The target is General stress protein 14 (GSP14).

Target sequence: MNVLIINGHSAMETSKANKAILEEVKRLLPEVEISELQALYPNYQFDIVAEQAKLVKADVIVWQFPLNWYSVPALLKKWIDDVFAFGFAYDTAYQLEGKKLLLSFTTGAPEEAYQKCPISNFFYPHRQTANFTKMEFLDPVVSYAMHYEPNVMPKEALLAVQQKAKEHAARLVAQINKIS

Starting minibinder sequence: GLSPEEEKELKSALRFEAILAAFAAYAKAKEEGNEEDVKRIQEIVKELNTNRNLTPETLREFIEFLLRIVFPELF

Predicted structure:
């Protein structure tokens, strides 16, 4: 089973949570392929052929990102817009048909911030993307309050974020392993 | 000739073959540093990703070009 992670975080060096999650996922799934969008495409100009080729090989596609304004970050959104093209993802061809889409994301805000609008309401645009492209949308993996500011917050806060990141990675891998 | 449904199925099959051949050819052209082939493959994929009206003739021409890159010993 081939797993592809699209790393949609645009500031990887300053995101302790996202980095820690992906480090642990690599440890738990050593064969995982990761498309490091910020490293590969800092100017938002994607190699469409390369990205589409990676997608076709995958059975499970994971979008890894921080929730930015209740959605995916701009880098990941642009990747979706450009890569999920007519004649590849929809219309005259559905090359993603039958693949699994799994959201793996973090929030800075604590879970209590989502009492008025539960987190599941923010899945719907991506669920509809999966429906339109004939992918199966899997239950997302979410971790809240994954914020750490160096030089402002104590080292104990970093250790807590790192532990939550390991737990997030374990949940992500468990979700992937249920597909087998 | 082909019925409208048979022609639609043929075009769909040729598009599927062309895109998979393009991915294989792209990997090889990139590995070999053949920038002319890289650009031509990108143009073919763009046509597949934007042009609803590609004919079976054009699709077969794409496939032949791409397969010559992947399996040059067969041509």
């Amino acid at each position: 089973m081939n797993v592809l992670i699209i790393n949609g975080h645009s500031a990887m060096e300053t995101s302790k949570a996202n980095k820690a999650i992906l480090e642990e996922v690599k440890r738990l799934l050593p064969e995982v392929e990761i498309s490091e969008l910020q490293a590969l495409y800092p100017n938002y100009q994607f190699d469409i052929v390369a990205e589409q080729a990676k997608l076709v090989k995958a059975d499970v596609i994971v979008w890894q990102f921080p929730l930015n304004w209740y959605s995916v970050p701009a880098l990941l959104k642009k990747w979706i817009d450009d890569v999920f093209a007519f004649g590849f993802a929809y219309d005259t061809a559905y090359q993603l048909e039958g693949k699994k889409l799994l959201l793996s994301f973090t929030t800075g805000a604590p879970e209590e911030a989502y009492q008025k609008c539960p987190i599941s309401n923010f899945f719907y645009p991506h669920r509809q993307t999966a429906n339109f492209t004939k992918m199966e949308f899997l239950d997302p993996v979410v971790s809240y309050a994954m914020h750490y500011e160096p030089n402002v917050m104590p080292k104990e806060a970093l250790l807590a974020v790192q532990q939550k990141a390991k737990e997030h990675a374990a949940r992500l891998v468990a979700q992937i392993n249920k597909i087998s | 000739g082909l019925s409208p449904e048979e022609e639609k199925e043929l075009k769909s099959a040729l598009r599927f073959e062309a895109i998979l051949a393009a991915f294989a050819a792209y990997a090889k052209a990139k590995e070999e540093g053949n920038e002319e082939d890289v650009k031509r493959i990108q143009e073919i994929v763009k046509e597949l990703n934007t042009n609803r009206n590609l004919t079976p003739e054009t699709l077969r021409e794409f496939i032949e070009f791409l397969l010559r890159i992947v399996f040059p010993e067969l041509f």

All structures and outcomes here are computed, with each verdict resting on a model of the complex and not on an experiment.

The starting design serves as the template until a variant improves on it. In the first variant, N49L replaces a binder asparagine in helix 2 that hydrogen-bonds to target Q52 and lies against A85. The model expects binding to fall sharply and cannot place the binder reliably. Leucine is similar in size but cannot form the hydrogen bond, which probably helps locate the helix.

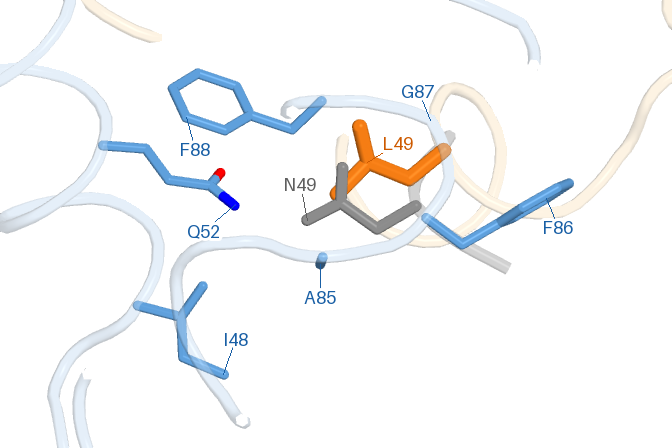
N49L near target Q52, A85 and F86, with the old side chain gray, the new one orange and target residues blue. Dashes in these pictures mark polar contacts in a single prediction; the discussion ignores those that don't recur across predictions.

F16R changes a helix 1 phenylalanine that rests against target Q95. The predicted outcome is a gain in binding, and this variant becomes the template. R16 only grazes Q95, so new contacts do not explain the gain. A long polar side chain may suit this polar neighbor better than an aromatic ring.

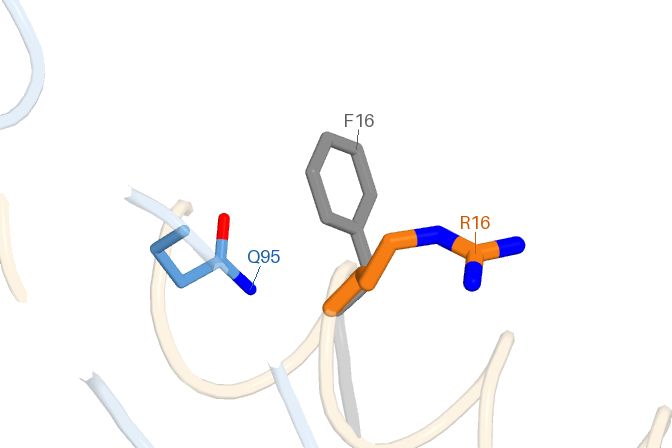
F16R beside target Q95.

F23M alters the helix 1 phenylalanine that lies against target V49, Q52, A53, V56 and F88. The model says the swap weakens the interface. Methionine keeps Q52, A53 and V56 but loses V49 and F88, suggesting that a slender chain cannot cover this largely nonpolar patch.

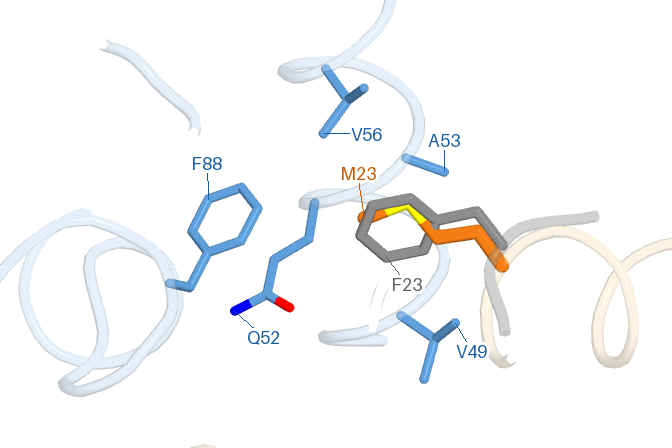
F23M with target V49, Q52, A53, V56 and F88.

F23L puts a branched side chain on the same patch. Predicted binding declines. Leucine also misses V49 and F88, and binder Y26 no longer rests against target D47. Binder R15 and N49 gain contacts with target F86, but these apparently cannot make up for the ring.

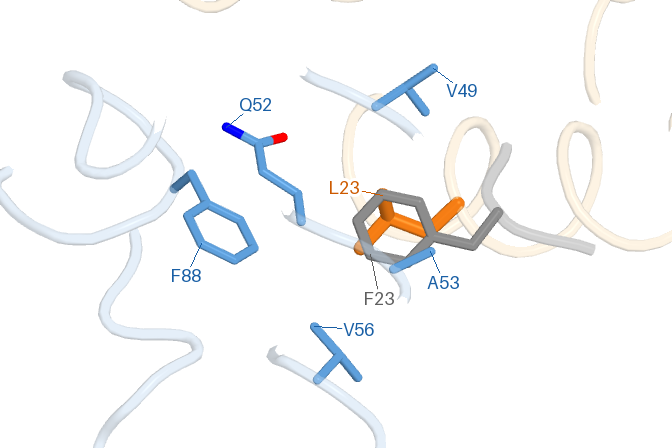
F23L with target V49, Q52, A53, V56 and F88.

L48N replaces a helix 2 leucine that only brushes target F86 and G87. The computed outcome is a loss of binding. N48 hydrogen-bonds to the G87 backbone and binder R15 reaches F86, but binder N49 loses its bond to Q52. The new bond seems a poor trade for the neighboring one.

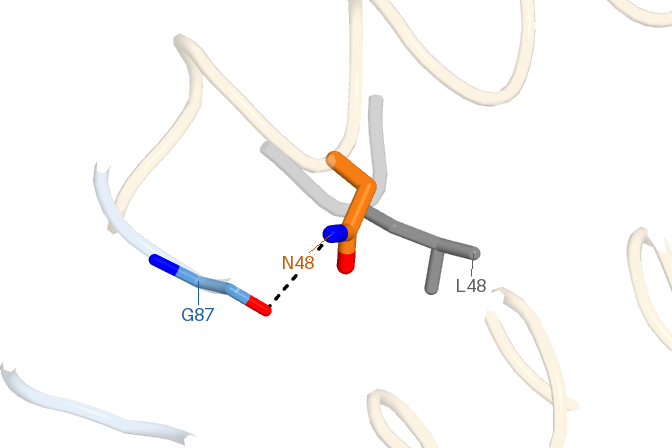
L48N beside target G87.

Y26V shortens a helix 1 tyrosine that hydrogen-bonds to target D47 and lies against D47, V49 and A50. The model says this greatly weakens the interface, and it finds no dependable arrangement of the complex. Valine has neither the ring nor the hydroxyl, and either loss could matter.

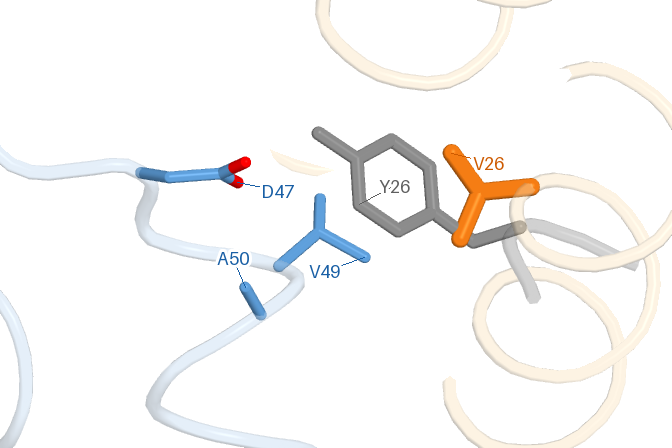
Y26V with target D47, V49 and A50.

I19A trims a helix 1 isoleucine in contact with target Q95. The model expects binding to rise, and the swap joins F16R in the template. Alanine makes only marginal contact with Q95. Removing bulk may let the helix settle more comfortably, although the contacts do not establish this.

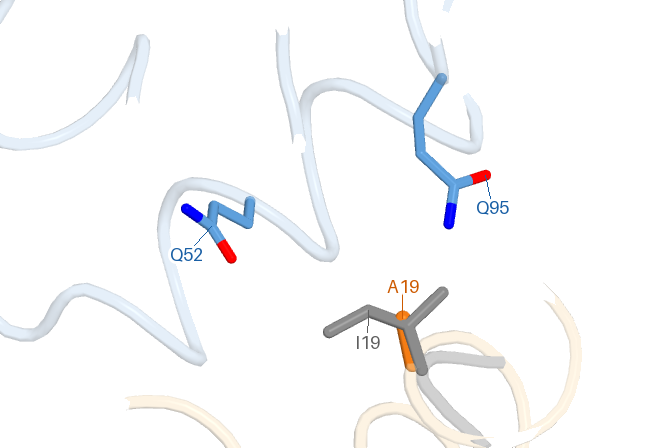
I19A near target Q52 and Q95.

F23M returns on the template carrying A19, where F23 still meets target V49, Q52, A53, V56 and F88. The predicted outcome is a large loss of binding. Methionine now reaches F88 but again misses V49. The ring's breadth probably still matters, though these contacts do not explain why the penalty is steeper.

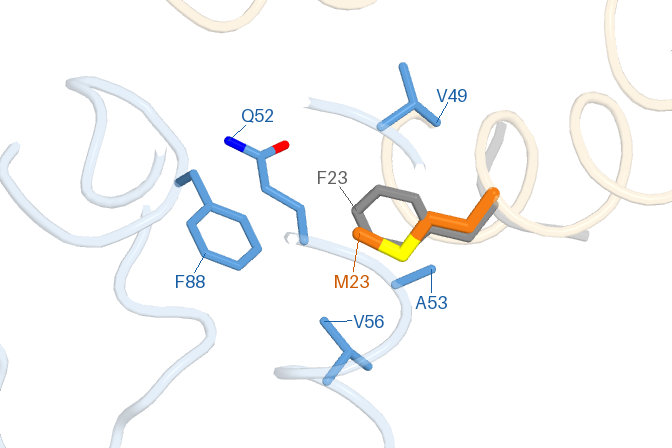
F23M in the A19 background, with target V49, Q52, A53, V56 and F88.

L59F enlarges a helix 3 residue that has no persistent contact with the target. The model says the swap strengthens the interface, and it is carried forward. F59 also stays clear of the target, but binder R15 now lies against target G87 and hydrogen-bonds to T92. The effect is presumably indirect, perhaps through altered packing among the binder's helices.

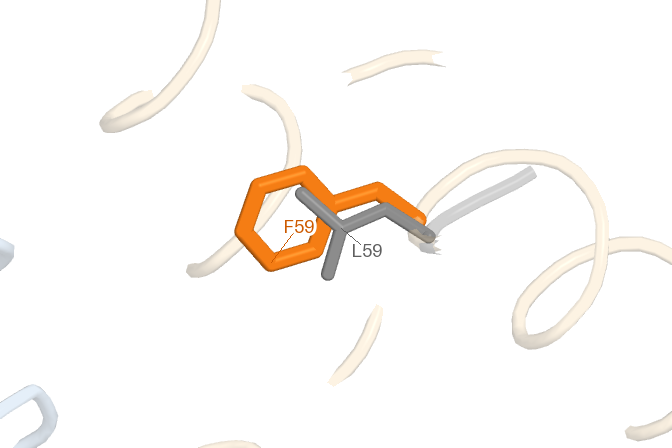
L59F, with no target residue close enough to be drawn.

Y26L substitutes leucine for the tyrosine that bonds to target D47 and covers V49 and A50. Binding is expected to drop steeply, and the binder's placement becomes uncertain. Leucine is larger than valine yet fares similarly, so aliphatic bulk seems insufficient. Neither swap separates the role of the ring from that of the hydroxyl.

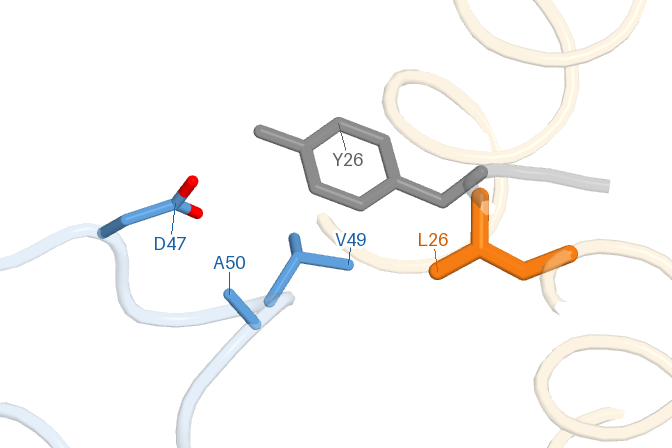
Y26L with target D47, V49 and A50.

T50L changes a helix 2 threonine at the fringe of target F86. The computed result is a major loss of binding. Leucine remains just as peripheral, while binder S12 loses its hydrogen bond to the target T92 backbone and R15 loses its contacts with G87 and T92. The larger, nonpolar side chain may shift how the binder sits against this loop.

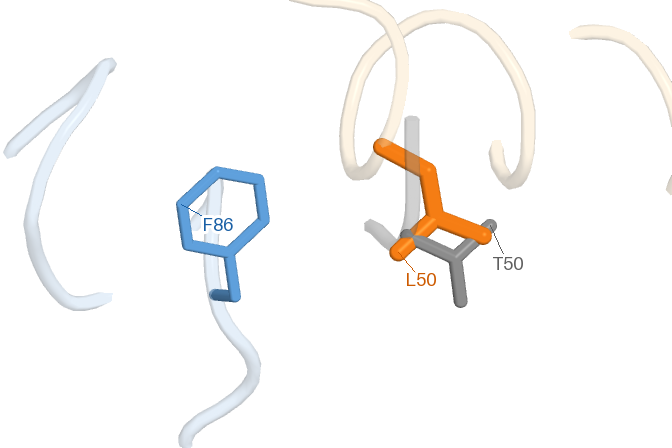
T50L beside target F86.

R16Q replaces the arginine that, in the current template, rests against target Q95 and makes a backbone hydrogen bond to it. The model says the interface stays about as strong, and the template keeps R16. Glutamine lacks that bond but lies against both A93 and Q95. Positive charge thus appears dispensable if the side chain is fairly long and polar.

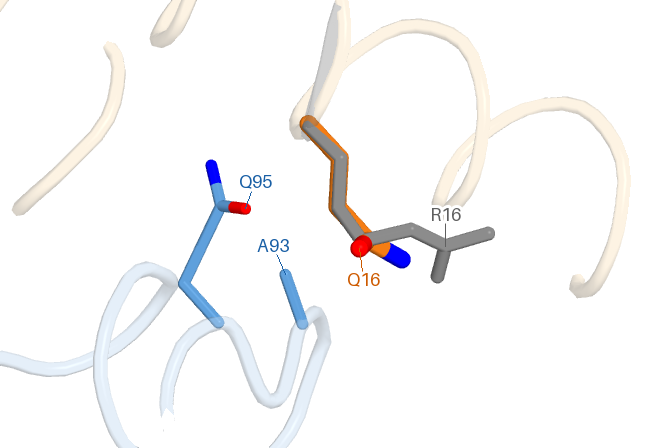
R16Q with target A93 and Q95.

F23L is revisited on the template carrying A19 and F59, again replacing the ring that spans target V49, Q52, A53, V56 and F88. The model expects binding to fall substantially. Leucine misses V49 and F88 as before. Binder R15 gains F86 but loses G87, and the hydrogen bonds from S12 to T92 and from R16 to Q95 disappear. F23 may therefore help position the rest of helix 1.

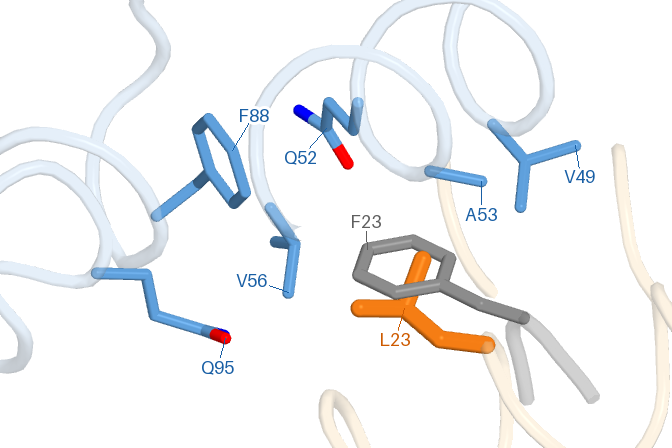
F23L with target V49, Q52, A53, V56, F88 and Q95.

L48F places a ring where leucine lightly touches target F86 and G87. The predicted outcome is a large loss of binding. Phenylalanine gets no firmer hold on either residue, and binder R15 loses its contacts with G87 and T92. As with asparagine, the cost seems to come from disturbing other residues' contacts.

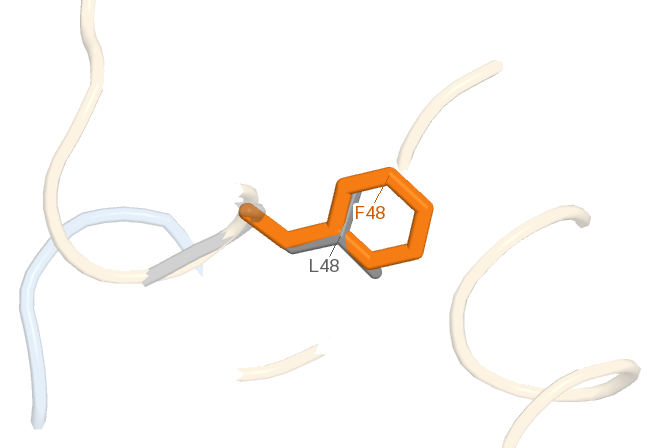
L48F, with no target residue close enough to be drawn.

R16N puts a short amide in place of the arginine that contacts target Q95 and bonds to it through the backbone. The model says this weakens the interface severely. Asparagine loses the bond and only skims A93 and Q95. Since glutamine, one methylene longer, is tolerated, insufficient reach is the likely cause.

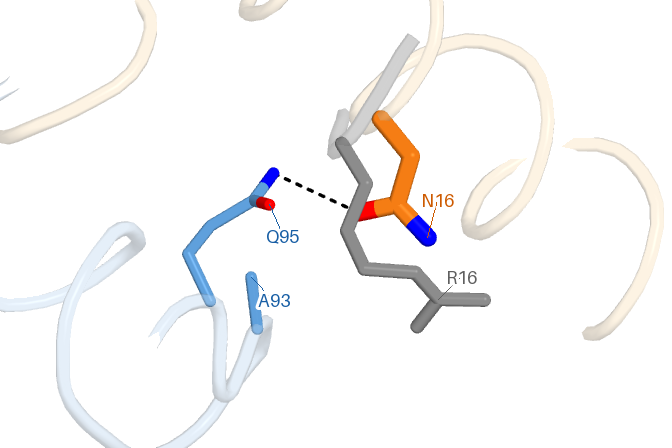
R16N with target A93 and Q95.

R52Q neutralizes a binder loop arginine that lies against target F86 and forms a salt bridge with D91. The model expects binding to fall. Glutamine keeps the F86 contact but loses the salt bridge, which points to the value of a positive charge opposite D91.

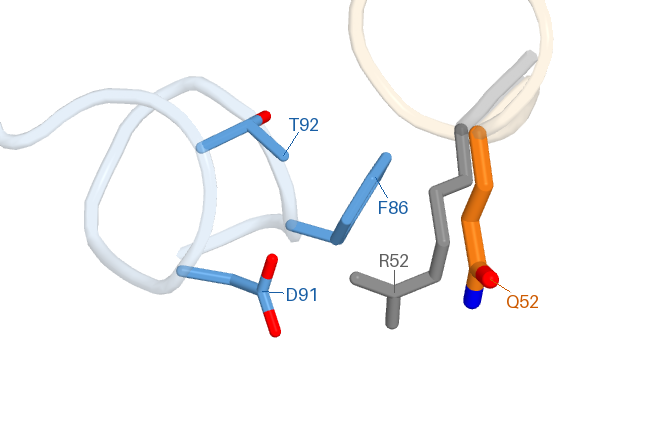
R52Q with target F86, D91 and T92.

The best design overall carries F16R, I19A and L59F. It is predicted to bind far better than the starting design, and its interface is modelled with confidence.

Final sequence: GLSPEEEKELKSALRREAALAAFAAYAKAKEEGNEEDVKRIQEIVKELNTNRNLTPETFREFIEFLLRIVFPELF

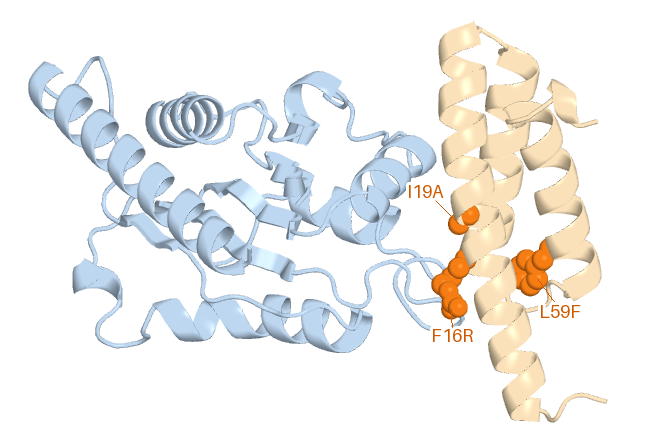
The final complex, with the target pale blue, the binder pale orange and side chains that differ from the start as orange spheres.

The predictions favor a binder that covers the target's helical face with aromatic side chains. Binder F23 spans target V49, Q52, A53, V56 and F88, and Y26 covers V49 and A50 while hydrogen-bonding to D47. Binder L20 against V56, V45 against V49 and the K30 salt bridge to D47 complete this region, though none is varied here.

Around that patch, the predictions favor polar partners: N49 for target Q52, a positive R52 for D91, and a long polar residue, arginine or glutamine, at binder position 16 beside Q95. Binder S12 and R15 hydrogen-bond to target T92, and losing R15's contacts with this loop accompanies several large predicted losses. A small alanine at position 19 and a phenylalanine at 59, away from the target, are also preferred.

The changes the model disfavors are aliphatic replacements for F23 or Y26, leucine in place of N49, a short amide at position 16 and removal of the charge at 52. Binder L48 and T50 are best retained despite their light contact with the target, since each swap tried there disrupts modelled contacts elsewhere.